# Designing against a greasy helical face with charged edges

This site poses a mixed chemical problem. The target is a DUF2507 domain-containing protein from Marinilactibacillus, and the surface in question is mostly helical. Leucines, isoleucines, alanines and a tryptophan offer broad nonpolar contact, but acidic and basic residues sit among them. A binder therefore has to cover the greasy parts without leaving the charges badly matched. Every structure and every verdict on binding below was computed from predicted models, and none was measured.

Target sequence: MHTRLNHEVKSLSEQKMEIQQFESLILLRDRLISNLLGEDIDAILYWAGKDLARNQPVETEIDIVKLFGHYSFGSLSLIEDKKNRKVYKLTGEIVEQRLENSQNPSFSLETGYLSQQLQKLYNIYSEGIYEIKRKKKEVLLTIQMDPKEPVPSV

The first parent sequence was an 89-residue minibinder that used its third and fourth helices, and the loop between them, to meet the target.

Starting binder sequence: SELVRLAREIRRLGESDDESITPADLRELVDRLLAAEPEISPTTRFGFALVRGFLKAAERYPPEEVSEVFRALKSALARLAQRAIDEAQ

Structure prediction before any mutation:
């Protein structure tokens, strides 16, 4: 009786905590850091995401999805899985709030993190790009995987 | 004007194409600037600390693996150095 409603409905205290966390994240990521890094934000944060992933062991793609939720990057789901390419959809309330409250939020940190985790997991050279889909309130993360390129040792 | 002198050196190196310049070289200059407790805005001070952190992380990697991010860090650092110079005047 109460289980389905409670599962989908957060308490008022939990909602207030999430709103404050999202506002703090947006202020930091999409305003302060964005202003300080300027035009260099995508290159710097992409590399930073890769560096963070190097220090976070994972054993499966499911672990990566859980870490995306844990870090409030968003809800990550695989929508295309080809030999040389994987495409993920990034969604969730934090993604929608960032898109709504910033003109050009960077998702380069998330992209670099994902590309590095996949490279580690499969030992295949991986690089990523992102594309904002404002009408759908989502971000596509496209990871190109090239088994012919050497994988950096570090 | 030690702040301005250090900031001008940081800006010069950040704009330079000299490939002998390393992340550690720039991080050490930023360390000296921050240690001097400069009279710059908290926002600009945070910017130097942020880029300093990325430079320190990049020191752990072979130069060929960080060349692109290092170029971006140099560019960001040159802009921060200019902010510091403007604030001191």
């Amino acid at each position: 009786m109460h289980t389905r409603l409670n599962h989908e409905v957060k308490s008022l205290s939990e909602q207030k905590m999430e709103i404050q966390q999202f506002e703090s994240l947006i202020l930091l990521r999409d305003r302060l850091i964005s202003n300080l890094l300027g035009e260099d934000i995508d290159a710097i944060l992409y590399w930073a995401g890769k560096d963070l992933a190097r220090n976070q062991p994972v054993e499966t793609e499911i672990d990566i999805v859980k870490l995306f939720g844990h870090y409030s990057f968003g809800s990550l789901s695989l929508i295309e899985d080809k030999k040389n390419r994987k495409v993920y959809k990034l969604t969730g309330e934090i993604v929608e709030q960032r898109l709504e409250n910033s003109q050009n939020p960077s998702f380069s940190l998330e992209t670099g993190y994902l590309s590095q985790q996949l490279q580690k997991l499969y030992n295949i050279y991986s690089e990523g790009i992102y594309e904002i889909k404002r009408k759908k309130k989502e971000v596509l993360l496209t990871i190109q995987m090239d088994p012919k390129e050497p994988v950096p040792s570090v | 004007s030690e702040l301005v002198r250090l900031a001008r050196e940081i800006r010069r190196l950040g704009e330079s194409d000299d490939e002998s310049i390393t992340p550690a070289d720039l991080r050490e200059l930023v360390d000296r600037l921050l240690a001097a407790e400069p009279e710059i805005s908290p926002t600009t001070r945070f910017g130097f600390a942020l880029v300093r952190g990325f430079l320190k992380a990049a020191e752990r990697y072979p130069p060929e693996e960080v060349s692109e991010v290092f170029r971006a860090l140099k560019s960001a650092l040159a802009r921060l150095a200019q902010r510091a110079i403007d604030e001191a005047q």

## Ile44, Asp51 and the middle of the site

Step 1 combined Lys56→Arg, Arg60→Ala and Leu73→Ala in the binder. What followed for predicted binding was a severe impairment, so the parent sequence stayed as it was. Arg60, on helix 3, had formed a salt bridge with target Asp51, and Ala60 made no steady contact. Leu73, on helix 4, had rested against target Ile44, which Ala73 scarcely reached. Residue 56 had no steady partner before or after. The smaller nonpolar surface at 73 may have contributed, but the three changes were not separated.

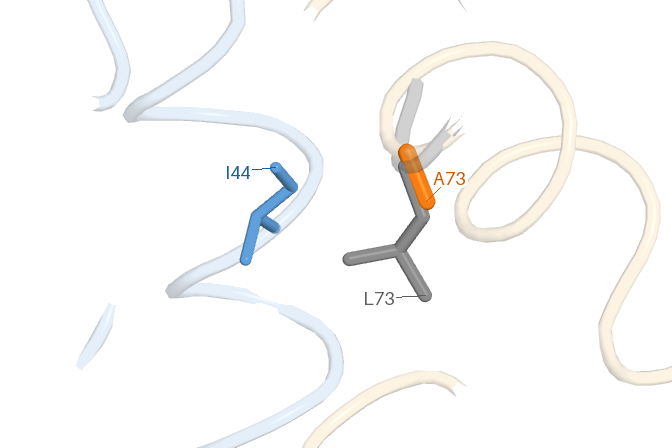
Close-up of binder Leu73→Ala beside target Ile44, with the old side chain gray, the new one orange and the target residue blue. Here and below, any dashes link polar atoms that lie close in one sampled model; only those that persist from model to model count as bonds in the text.

Step 2 paired Leu13→Ala with Phe54→Ala. Predicted affinity for the target worsened, and neither change was kept. Residue 13, on helix 1, touched nothing steadily in either form. Phe54, on helix 3, had covered target Ile44 and Ala48, whereas Ala54 made only a faint contact with target Trp47. Losing a large aromatic side chain from a nonpolar area probably cost contact.

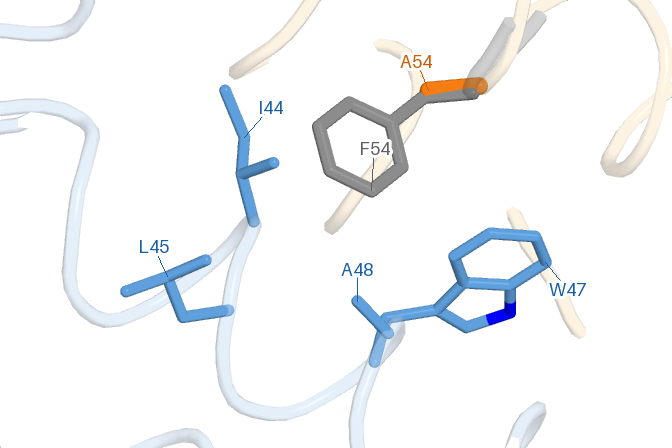
Close-up of binder Phe54→Ala near target Ile44, Leu45, Trp47 and Ala48.

Step 3 brought together Arg60→Gln, Glu65→Leu and Ala76→Phe. The modelled strength of binding shrank greatly, and the parent sequence was retained. Gln60 lost the salt bridge to target Asp51. On helix 4, Leu65 kept the contact with target Val154 and added Pro152, while Phe76 reached target Leu36, Leu37 and Ile44. Elsewhere, binder Leu50 and Phe54 lost contacts with target Leu37 and Ala48, and Tyr61 lost its hydrogen bond to target Arg54. The added bulk may have displaced contacts that were already useful.

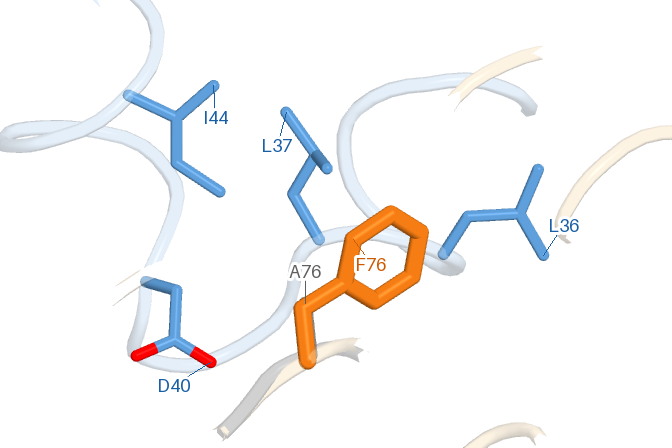
Close-up of binder Ala76→Phe near target Leu36, Leu37, Asp40 and Ile44.

Step 4 joined Ala36→Leu, Arg60→Ala and Asp86→Glu. This was likely a better binder than the parent sequence, by a plain margin, and all three changes were carried forward. Ala60 again gave up the salt bridge to target Asp51. Residue 36, in a loop, and residue 86, on helix 4, had no steady target contact in either form. The contacts do not explain the gain, though they do show that losing Arg60 could be tolerated in this combination.

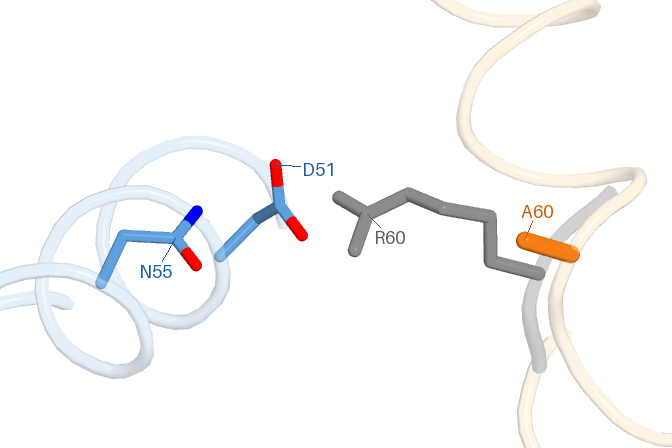
Close-up of binder Arg60→Ala near target Asp51 and Asn55.

## Helix 4 beside Asp40

Step 5 tested Ala58→Trp, Ala76→Tyr and Arg79→Tyr. Together they were predicted to make the binder far less potent than the parent sequence, and were dropped. Ala58, on helix 3, had touched target Trp47. On helix 4, Ala76 had contacted target Asp40 and made a hydrogen bond to it through its own backbone. Arg79 had bonded to the backbone of target Leu37 and formed salt bridges with target Glu39 and Asp40. The variant's placement was too uncertain to read new contacts from it. Replacing a positive arginine with neutral tyrosine would have removed the charge match, a plausible part of the loss.

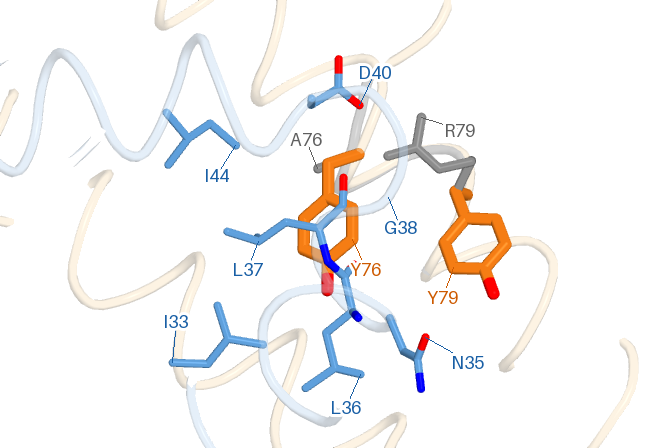
Close-up of binder Arg79→Tyr and Ala76→Tyr, with the variant laid onto the earlier design's pose, near target Ile33, Asn35, Leu36, Leu37, Gly38, Asp40 and Ile44.

## Helix 3 between Trp47 and Asp51

Step 6 combined Glu19→Pro, Phe54→Ala and Lys56→Arg. Predicted affinity moved plainly upward, and all three changes entered the parent sequence. The binder shifted on the target. Ala54 now met target Trp47 instead of Ile44 and Ala48, and Arg56 gained a salt bridge with target Asp51, despite lying near the like-charged target Arg54. Phe46 moved from target Leu32 and Leu36 to Ile33, and Leu50 from Leu37 to Leu45. Pro19, in a loop, touched nothing steadily. The new charge pairing at 56 may have helped, but its share cannot be isolated.

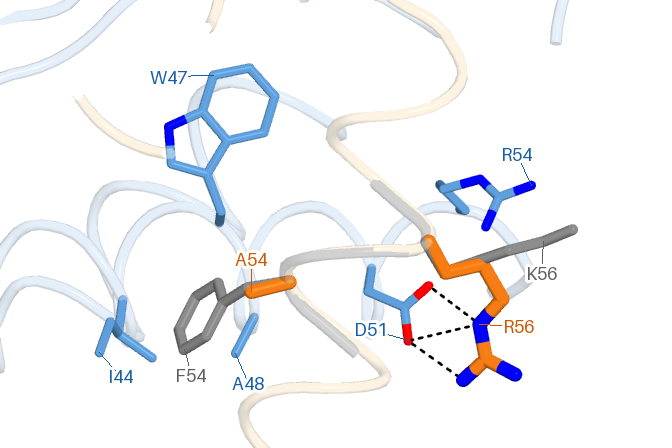
Close-up of binder Phe54→Ala and Lys56→Arg, with the old binder laid onto the new pose, near target Ile44, Trp47, Ala48, Asp51 and Arg54.

Step 7 changed Ala54→Phe, Leu73→Glu and Arg83→His. What followed for binding, as modelled, was a large impairment, and the parent sequence stood. Phe54 returned to target Ile44 and Ala48, and the binder shifted so that Phe46 and Leu50 went back to their earlier partners. Glu73 still lay against target Ile44, while His83, on helix 4, lost the contact Arg83 had made with target Leu36. A charged glutamate is a poor match for nonpolar Ile44, which may explain part of the drop.

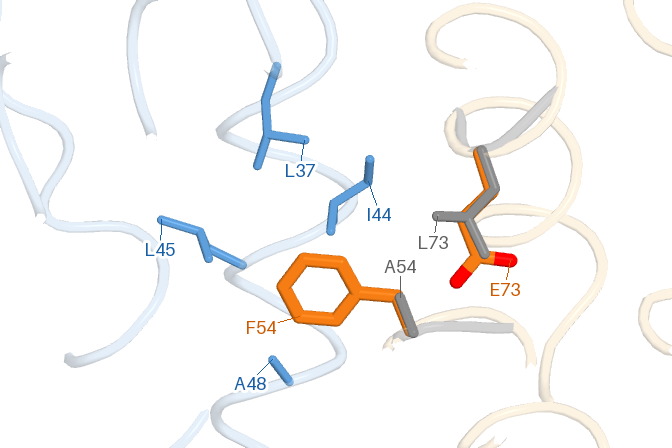
Close-up of binder Ala54→Phe and Leu73→Glu, with the old binder laid onto the new pose, near target Leu37, Ile44, Leu45 and Ala48.

Step 8 made Arg56→Gln and Leu80→Asn. Computed affinity for the target worsened sharply, and both changes were discarded. Gln56 lost the salt bridge and all steady contact with target Asp51. Residue 80, on helix 4, had only a marginal contact with target Leu36 in either form. The binder shifted again, and Ala54 came away from target Trp47. Neutral glutamine could not replace arginine's charge, a likely contributor.

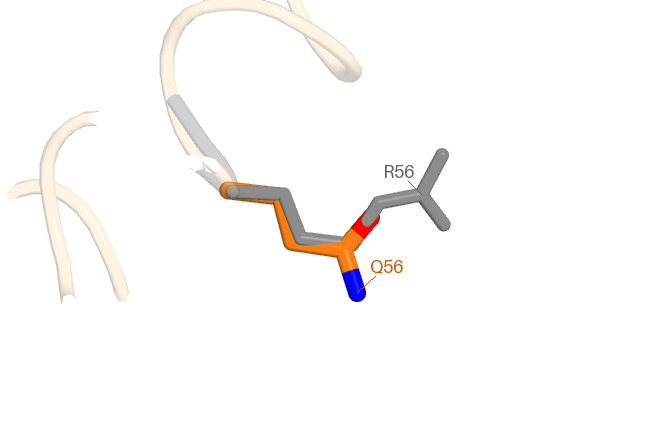
Close-up of binder Arg56→Gln, with the old binder laid onto the new pose and no target residue close enough to be drawn.

Step 9 introduced Arg56→Lys, Ala58→Leu and Ala60→Arg. The expected strength of binding shrank greatly, and the parent sequence was kept. Lys56 made no steady contact, while Arg60 took up the salt bridge with target Asp51. Leu58 stayed against target Trp47, but Ala54 lost that residue as the pose shifted. Restoring a charge pair from position 60 was evidently not enough, and the contacts do not show which change did the harm.

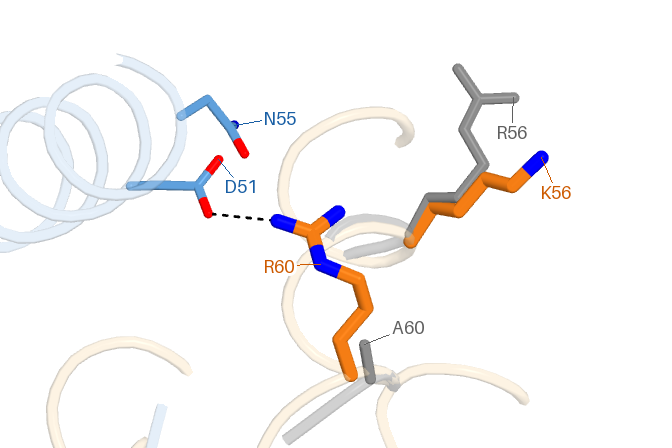
Close-up of binder Arg56→Lys and Ala60→Arg, with the old binder laid onto the new pose, near target Asp51 and Asn55.

## The connecting loop and the Asp40 edge

Step 10 paired Tyr61→Trp with Arg79→Glu. This was likely a much poorer binder than the parent sequence, and neither change was adopted. Tyr61, in the loop between helices 3 and 4, had touched target Trp47, Tyr125 and Pro152 and hydrogen-bonded to Gln119. Trp61 kept Trp47 but turned to target Lys50, Asp51 and Arg54, with a hydrogen bond to Asp51. Glu79 lost both the salt bridge with target Asp40 and the bond to the backbone of Leu37. Putting a negative charge where a positive one had faced Asp40 probably hurt.

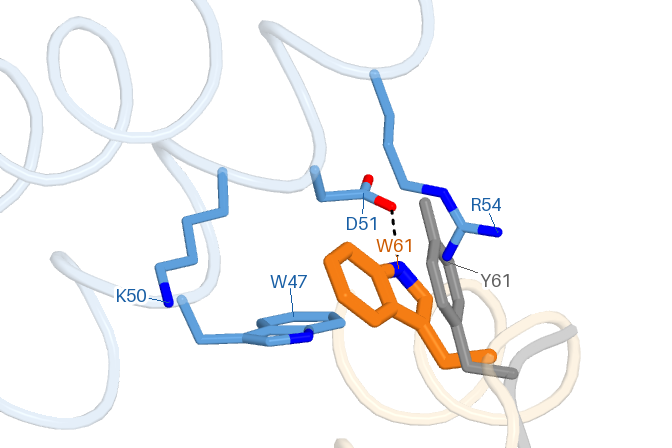
Close-up of binder Tyr61→Trp, with the old binder laid onto the new pose, near target Trp47, Lys50, Asp51 and Arg54.

## The leucine patch and the helix 4 flank

Step 11 combined Thr43→Leu and Leu73→Phe. The pair was predicted to make the binder plainly more potent than the parent sequence, and both changes were carried forward. On helix 3, Thr43 had touched target Leu36, and Leu43 covered Leu32 as well. Phe73 kept target Ile44 and added Ala43 and Trp47. Binder Val51 also gained Ile44, while Ser75 and Ala76 gained contacts with target Asp40. More nonpolar surface against nonpolar residues is a reasonable explanation, though the two changes were not tested apart.

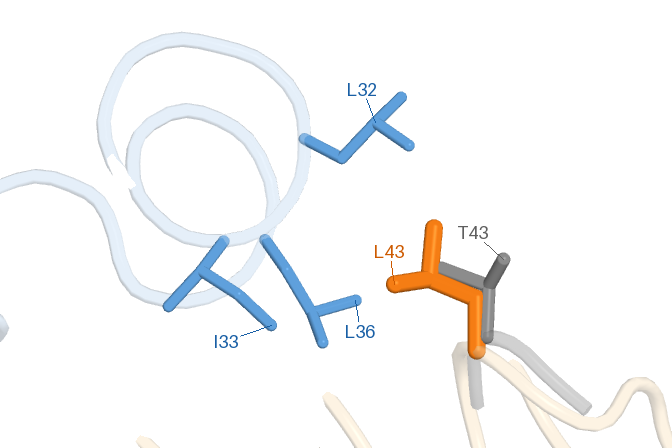
Close-up of binder Thr43→Leu near target Leu32, Ile33 and Leu36.

Step 12 tried Leu43→Phe with Leu50→Lys. Modelled affinity moved sharply downward, and the parent sequence remained. Leu43 had covered target Leu32 and Leu36, and Leu50, also on helix 3, had met target Ile33 and Leu45. No dependable placement emerged for the variant. A charged lysine among these nonpolar residues is a likely problem, which leaves Phe43 itself unjudged.

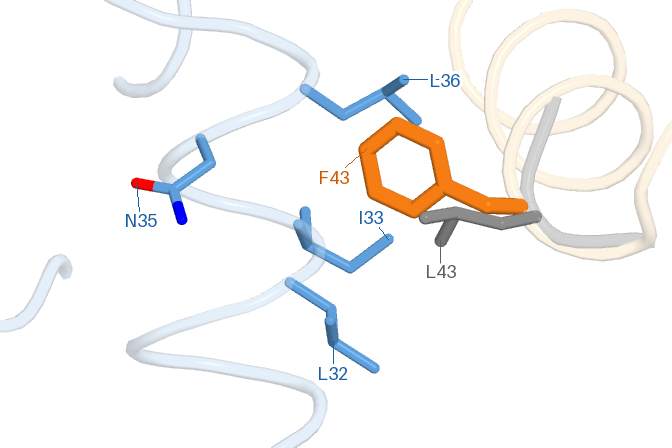
Close-up of binder Leu43→Phe, with the variant laid onto the earlier design's pose, near target Leu32, Ile33, Asn35 and Leu36.

Step 13 put together Ala57→Arg, Ala72→Val and Arg83→Ala. What followed for predicted binding was a severe impairment, and nothing was kept. Ala57, on helix 3, had fitted against target Trp47, Lys50 and Asp51. On helix 4, Ala72 had contacted target Asp40 and Arg83 had contacted Leu36. The model did not settle on a reliable pose. Arginine's bulk and its positive charge near target Lys50 may have been unwelcome at 57.

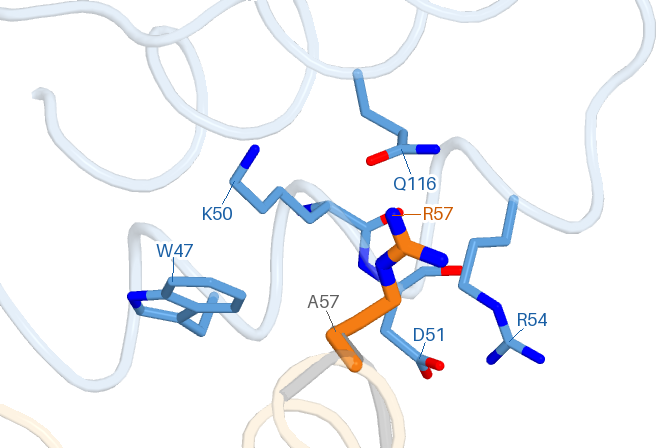
Close-up of binder Ala57→Arg, with the variant laid onto the earlier design's pose, near target Trp47, Lys50, Asp51, Arg54 and Gln116.

Step 14 made Ala60→Glu, Ala72→Lys and Arg83→Met. Predicted affinity for the target was maintained at about the same level, so the parent sequence was left unchanged. Glu60 gained a salt bridge with target Arg54, Lys72 touched target Asp40 and Ala43, and Met83 kept Leu36. Against that, Ser75 lost its hydrogen bond to target Asp40, and Ala76 lost its contact there. These gains and losses may have offset one another.

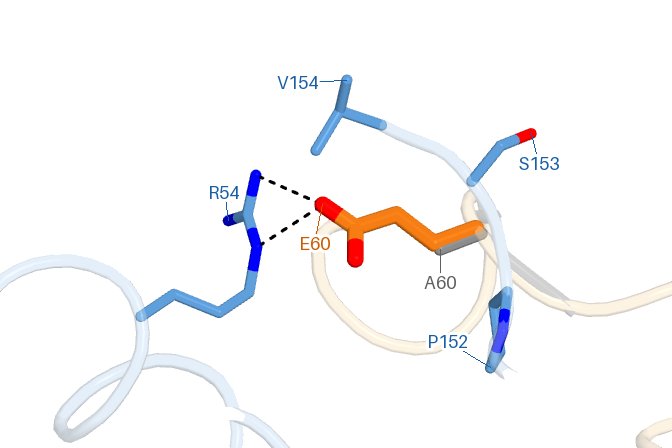
Close-up of binder Ala60→Glu near target Arg54, Pro152, Ser153 and Val154.

Step 15 changed Leu43→Lys and Leu80→Glu. The predicted strength of binding shrank greatly, and neither change was retained. Leu43 had covered target Leu32 and Leu36, and Leu80 had also met Leu36. The variant could not be placed with confidence. Putting charges at two positions that faced leucine probably carried a cost.

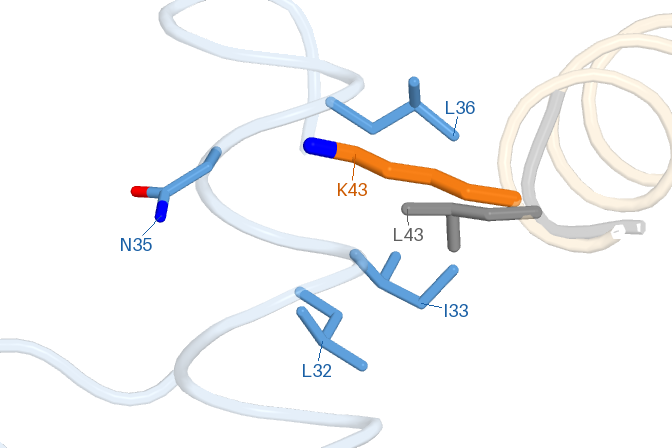
Close-up of binder Leu43→Lys, with the variant laid onto the earlier design's pose, near target Leu32, Ile33, Asn35 and Leu36.

The best design overall was therefore the parent sequence set at step 11, predicted to bind far better than the starting binder.

Final binder sequence: SELVRLAREIRRLGESDDPSITPADLRELVDRLLALEPEISPLTRFGFALVRGALRAAEAYPPEEVSEVFRAFKSALARLAQRAIEEAQ

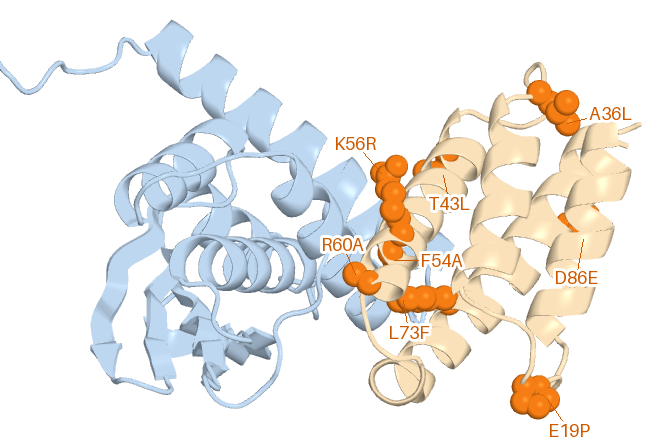
The whole final complex, with the target pale blue, the binder pale orange and the side chains that differ from the start shown as orange spheres.

## What this target wants from a binder

The predictions favor a nonpolar core on the binder's helix 3, with Leu43 on target Leu32 and Leu36, and Phe46 and Leu50 near Ile33. Lysine at 43 or 50 appeared only in badly failing combinations. On helix 4, position 73 favors a large nonpolar side chain facing target Ile44: phenylalanine came with a gain, while alanine and glutamate came with large losses, always alongside other changes.

Charge matters at the edges. Arg79 is best kept opposite target Asp40, since both tyrosine and glutamate there accompanied large losses. Arg56 appears valuable when it can pair with target Asp51, although in the original pose it found no partner. Position 60 looks more forgiving, as alanine and glutamate were each tolerated in some company.

Small residues suit the tighter places. Ala57, Ala58 and Ala76 are safer left alone, because every bulkier replacement tried there belonged to a failing set. Position 54 depends on context: alanine accompanied a loss in the original pose and a gain in the shifted one. Tyr61 is also worth keeping, though its only replacement was tested together with the loss of Arg79. The main things to avoid are charges against the leucine and isoleucine surface, a lost or reversed charge facing Asp40, and extra bulk where alanine already fits.